The target was a homing endonuclease associated repeat-containing protein from Intestinimonas butyriciproducens, possibly a single domain of it, and the binder was a 70-residue minibinder.

Target sequence: MKQKKRGRFPGDIWFQRNVENLMRKTLREQQAQGKMRGTTVEDLRGTAWYKEEFQKHAKLFREIQKTQAEERAAHARSASLKEQAETAAMTERDKLWAAEHEGDSDEELLAYLRRCAAELGHTPMRRREVVGSTYISERFGNWAVALTMAGLRLPKKKQPKNTAINAYLKRRQNAESET

Starting design: MKFIEYNELTKEELIDLIKKNDIPLVGYDPSDDEAYAYFFGDNPVTIYSKGEDAEEDGIEIMDIIDDLLK

The starting design set its strands against the target's helices. Binder F3, Y36, Y38 and Y48 covered a stretch running from target I64 to H75, binder L25 rested on target F61 and I64, and binder E34 paired with target R72. The binder's second helix lay along target F9, W14 and R17, with its D63 and D66 both forming salt bridges to that arginine.

All structures and outcomes here came from computation, and no affinity was measured. Each round was compared with the parent sequence, the best design up to that point.

## Round 1: F3K and L69R

Given F3K and L69R, the model expected greatly diminished binding. Binder F3, on the first strand, had packed against target R72 and H75, while L69, late in the second helix, had grazed target N21, R24 and R28. The mutant could not be placed with confidence. Both mutations put positive charge near arginines, so repulsion was plausible, though neither could be blamed alone. Both were dropped.

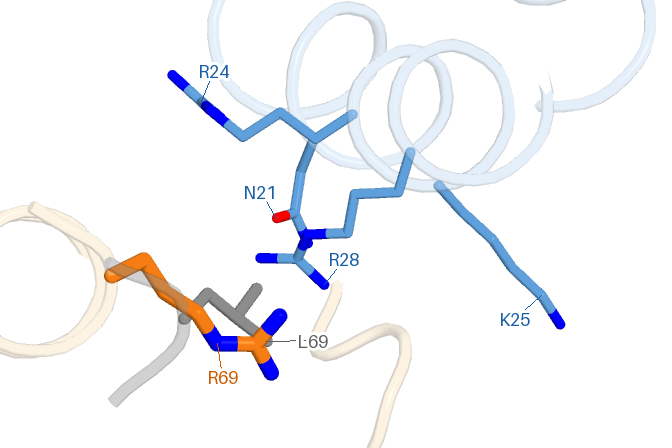
L69R beside target N21, R24, K25 and R28, with the old side chain in gray, the new one in orange and target residues in blue. Throughout, dashed lines are the polar contacts of just the one model drawn; a bond that most other predictions lack is treated as absent in the text.

## Round 2: E8Y and I59M

Where E8Y and I59M were made, predicted affinity was preserved. The tyrosine, in a binder loop, turned a marginal contact with target R126 into packing on M125 and R126 and a hydrogen bond to the M125 backbone. In the second helix, methionine packed on target W14 where isoleucine had met F9. These contacts brought no net benefit, and the parent sequence stayed.

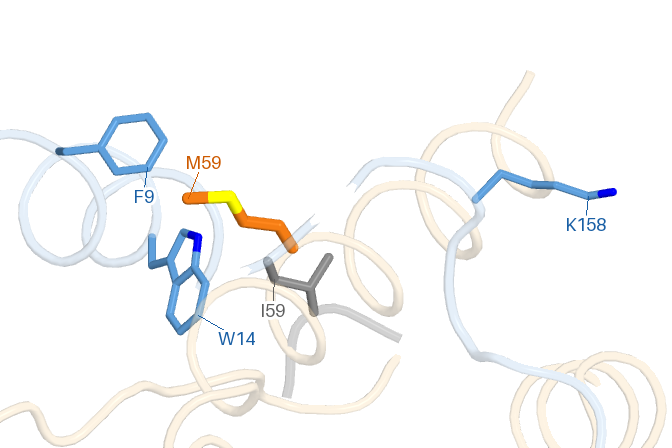
I59M with target F9, W14 and K158.

## Round 3: F3R

My read on F3R was a probable loss in affinity. Again no reliable pose emerged. As with the earlier lysine, a cation had replaced the ring lying on target R72 and H75, suggesting that this patch suited an aromatic face better than more positive charge. F3 was retained.

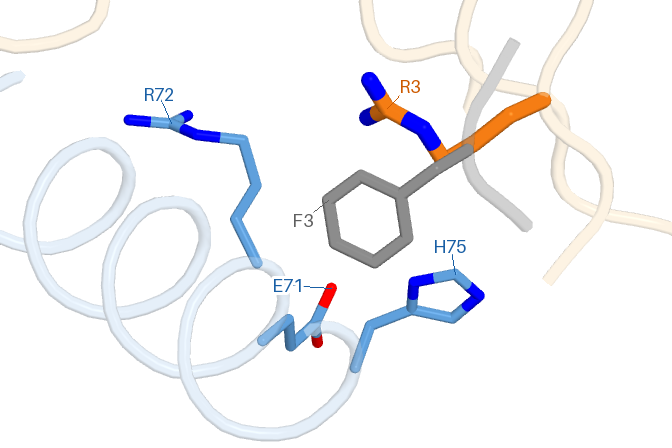
F3R with target E71, R72 and H75.

## Round 4: D33P

Given D33P, the model expected essentially unaltered binding. Neither residue at this third-strand position touched the target consistently. The pose shifted, with binder Y38 gaining a hydrogen bond to target R72 but leaving I64, and binder I23 meeting target K25 as binder Y36 left Q68. The exchanges appeared to cancel, and the proline was not kept.

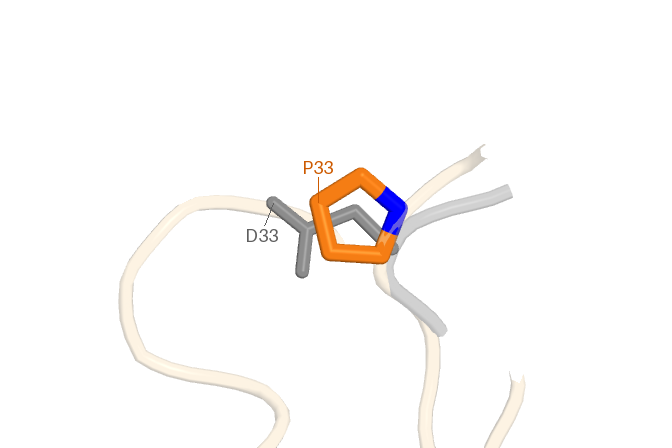
D33P, with the old binder laid onto the new pose and no target residue near enough to draw.

## Round 5: D57E

With D57E in place, modelled affinity held about level. The second-helix aspartate had formed a salt bridge with target K156, whereas the longer glutamate found no regular partner in a shifted pose. That bridge therefore seemed dispensable. The parent sequence was unchanged.

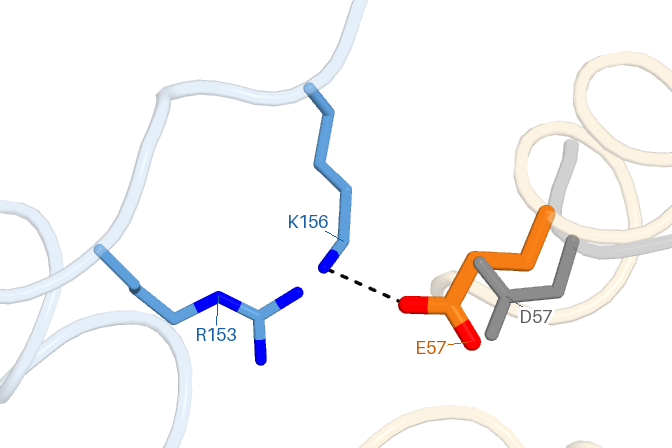
D57E with target R153 and K156.

## Round 6: I59E

I read I59E as a likely gain in predicted affinity. Isoleucine had packed on target F9, but glutamate hydrogen-bonded to target W14 and formed a salt bridge with R17. A carboxylate can engage both an indole NH and a guanidinium group, which probably explained the fit. Binder Y28 and A35 also settled on W14, and binder D29 paired with target R72. This became the parent sequence.

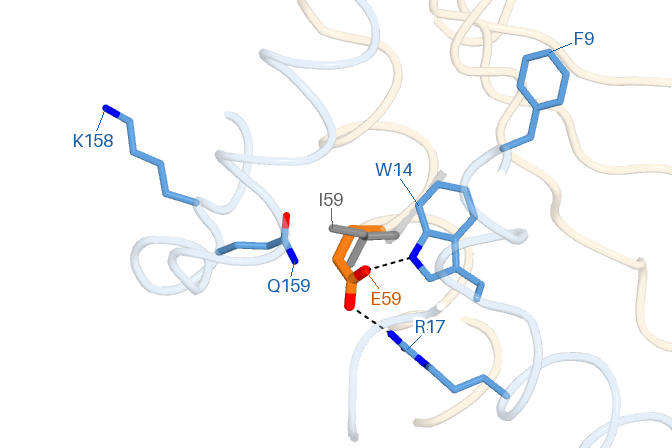
I59E with target F9, W14 and R17.

## Round 7: E59Y

Given E59Y, the model anticipated diminished binding. Tyrosine packed on target W14 but gave up the hydrogen bond to it and the salt bridge to R17. Together with the isoleucine and methionine variants, this suggested that polar pairing was worth more here than nonpolar contact. E59 stayed.

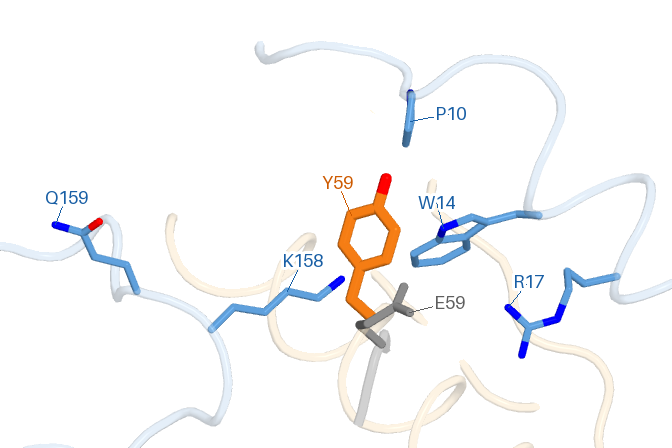
E59Y with target P10, W14 and R17.

## Round 8: E34Y

Where E34Y was made, computed affinity climbed. This third-strand residue traded its salt bridge with target R72 for packing on H75 and A76 and a hydrogen bond to H75. The pose shifted, letting binder Y36 hydrogen-bond to target Q65, and binder Y48 and K50 reach target A79 and S80. Broader coverage of the helix apparently outweighed the lost charge pairs, including that of binder D29. The mutation was carried forward.

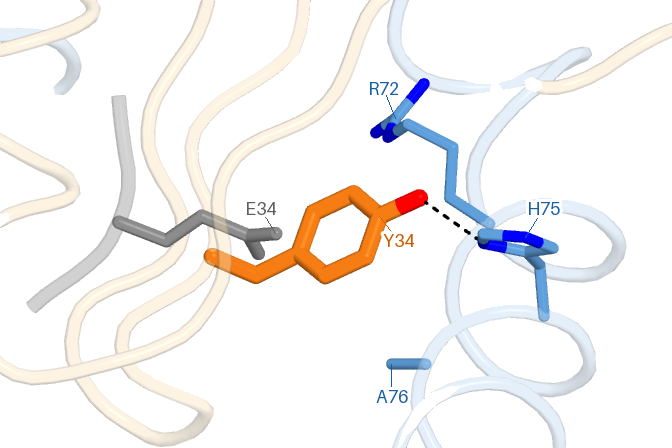
E34Y with target R72, H75 and A76.

## Round 9: P30S and E59P

My read on P30S with E59P was that affinity probably fell. The loop serine only brushed target K5 and G7. Proline at binder position 59 lost the links to target W14 and R17, and may have strained the helix. The pose moved, undoing the new contacts with target Q65, A79 and S80. Losing E59 was the likelier cause, although the mutations were not separated. Neither was kept.

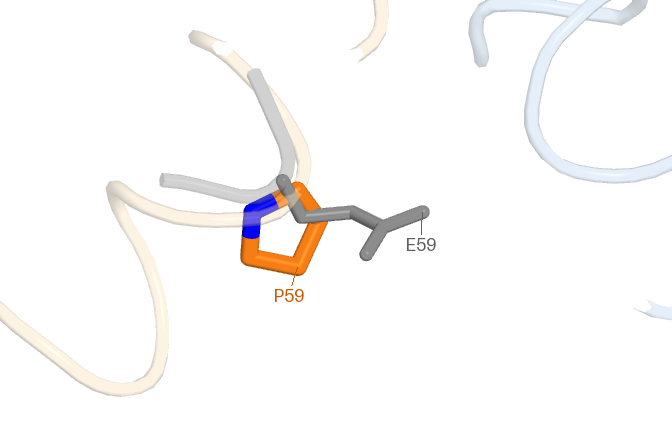
E59P, with the old binder overlaid on the new pose and no target residue within drawing range.

## Round 10: Y28W

Given Y28W, the model expected weaker binding. Both rings packed on target W14 from the binder's second strand, but binder Y36 lost its hydrogen bond to target Q65. The larger indole may have disturbed the fit, though the contacts did not settle this. Y28 remained.

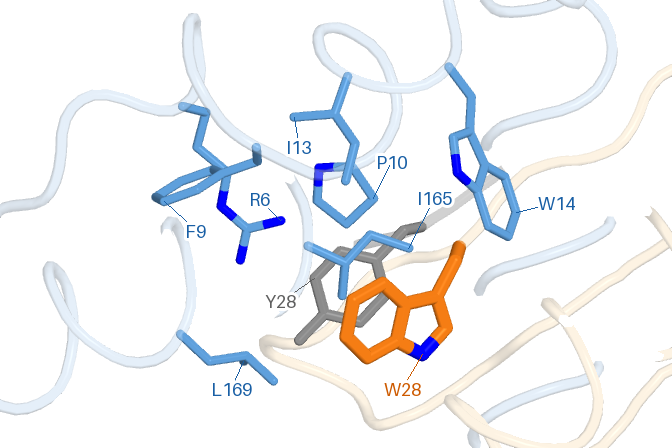
Y28W with target F9, P10, I13 and W14.

## Round 11: D32E

Once D32E was made, predicted affinity slipped. The loop aspartate had only skimmed target A76, while glutamate reached R72 for a salt bridge, as did binder D29. In the shifted pose, however, binder Y34 lost its hold on target H75 and A76. As in round 8, the tyrosine's contacts seemed more valuable than charge pairs with R72. The mutation was discarded.

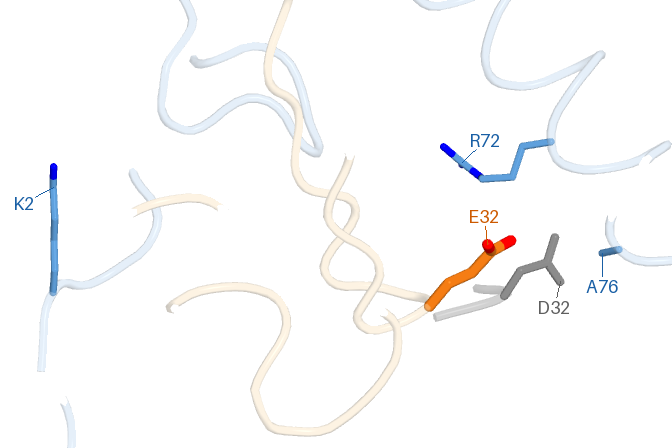
D32E with target K2, R72 and A76.

## Round 12: K50M and E60Y

I read K50M with E60Y as probably making no real difference to affinity. On the fourth strand, methionine extended the lysine's contact with target S80 to A76 and A79. In the second helix, tyrosine lost the glutamate's faint contact with target K156. The extra packing gave no net gain in this pairing, so the parent sequence stood.

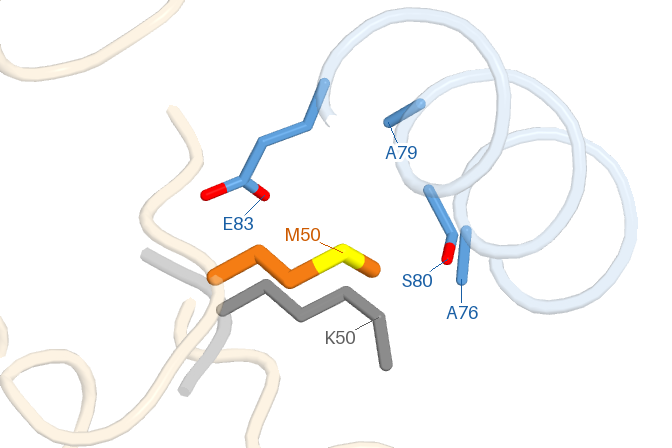
K50M with target A76, A79, S80 and E83.

## Round 13: F40L and D66E

Given F40L and D66E, the model expected improved binding. Leucine on the third strand still packed on target I64, and glutamate in the second helix kept the salt bridge to target R17. Binder K70 newly rested on target R24. Finer adjustment of size and reach may have helped, but the contacts could not assign the credit. Both mutations entered the parent sequence.

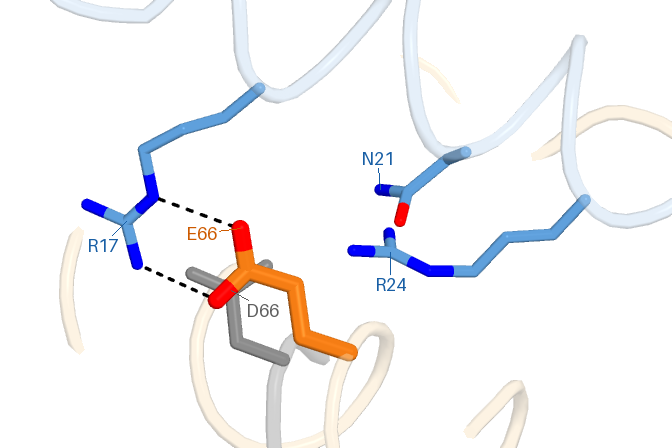
D66E with target R17, N21 and R24.

## Round 14: I23Q and Y36H

Where I23Q and Y36H were made, modelled affinity was maintained. Glutamine on the second strand packed on target L22 as isoleucine had. Histidine on the third strand stayed against target R72 and hydrogen-bonded to it, replacing the tyrosine's bond to Q65. It looked like an even swap, and neither mutation was adopted.

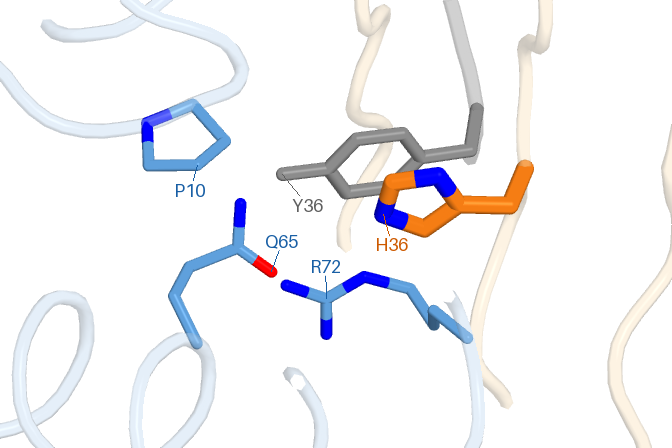
Y36H with target P10, Q65 and R72.

## Round 15: E66L

My read on E66L was a probable drop in affinity. Leucine packed on target R24 but could not form the salt bridge with R17, and binder K70 lost its contact with R24. Since both aspartate and glutamate had made that bridge, negative charge seemed to matter here. E66 was kept.

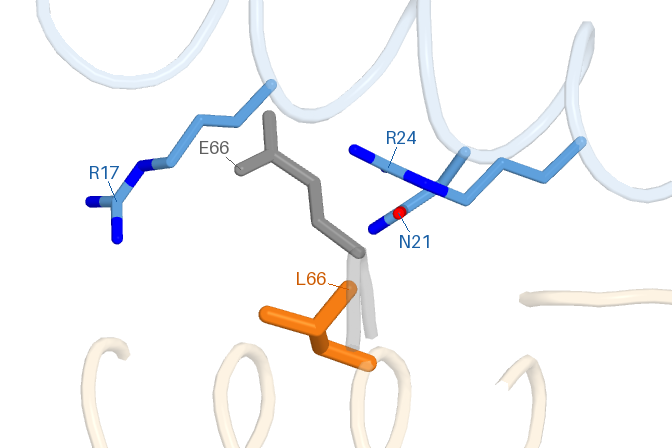
E66L with target R17, N21 and R24.

## Round 16: P24V and D63Q

Given P24V and D63Q, the model predicted stronger binding. Valine on the second strand only grazed target L22 and K25, and glutamine in the second helix gave up a salt bridge to target R17. Elsewhere, binder I18 gained a backbone hydrogen bond to target K25, and binder L25 and I65 packed on target N18 and N21, respectively. Valine may have regularized the strand, or glutamine eased crowding among the acids around R17, but neither was tested alone. Both were carried forward.

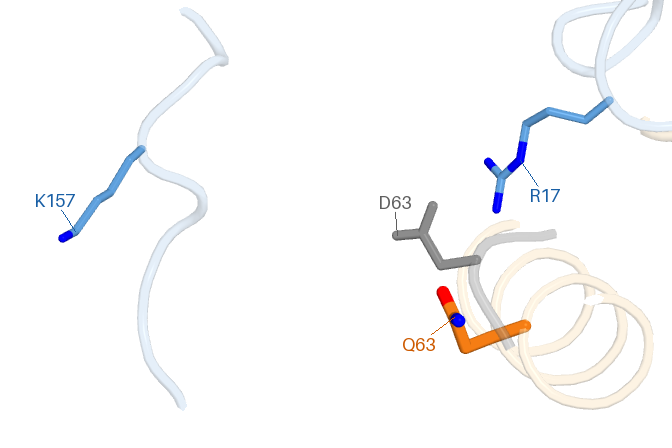
D63Q with target R17 and K157.

## Round 17: E56L

Where E56L was made, predicted affinity fell sharply. The second-helix glutamate had formed a salt bridge with target R153, and leucine found no lasting contact. The pose shifted, adding some second-strand contacts but breaking backbone hydrogen bonds from binder M1 to target E71 and from binder I18 and N21 to target K25. The bridge may have anchored the whole orientation. E56 was retained.

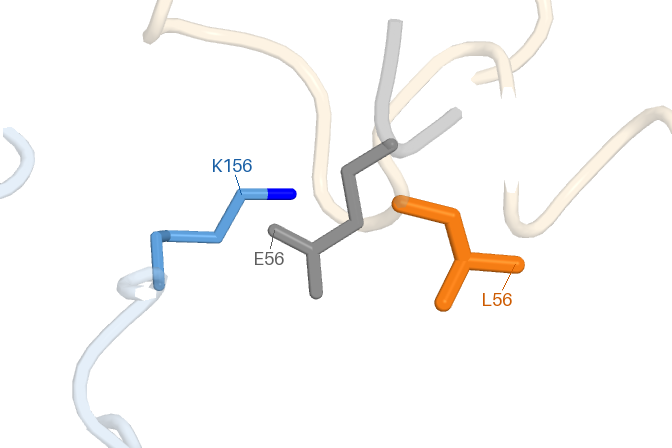
E56L near target K156, with the old binder laid onto the new pose.

## The final design

The best design came from round 16 and carried P24V, E34Y, F40L, I59E, D63Q and D66E. Its interface was modelled confidently, and its predicted binding was far better than that of the starting design.

Final sequence: MKFIEYNELTKEELIDLIKKNDIVLVGYDPSDDYAYAYFLGDNPVTIYSKGEDAEEDGEEIMQIIEDLLK

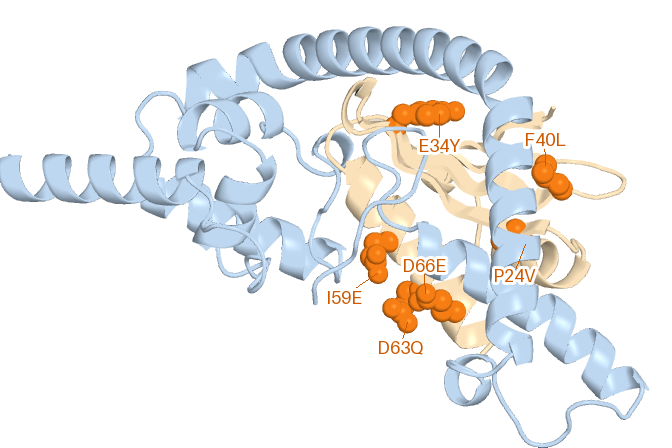
The final complex, with the target in pale blue, the binder in pale orange and side chains that differ from the start as orange spheres.

## What this target wanted

The predictions favored acids at particular binder positions: E56 against target R153, E59 between target W14 and R17, and E66 against R17. Along the target helix bearing R72, H75 and A76, they favored aromatic rings at binder positions 3 and 34. Binder L25, Y38 and L40 supplied packing around target I64, while binder V26, Y28 and M62 covered target W14.

Salt bridges were not equally valuable, since those of binder E34, D57 and D63 could be lost without a net predicted cost. The predictions argued against positive charge at binder position 3, uncharged replacements for E56, E59 or E66, tryptophan at position 28, and new charge pairs that pulled Y34 away from target H75 and A76.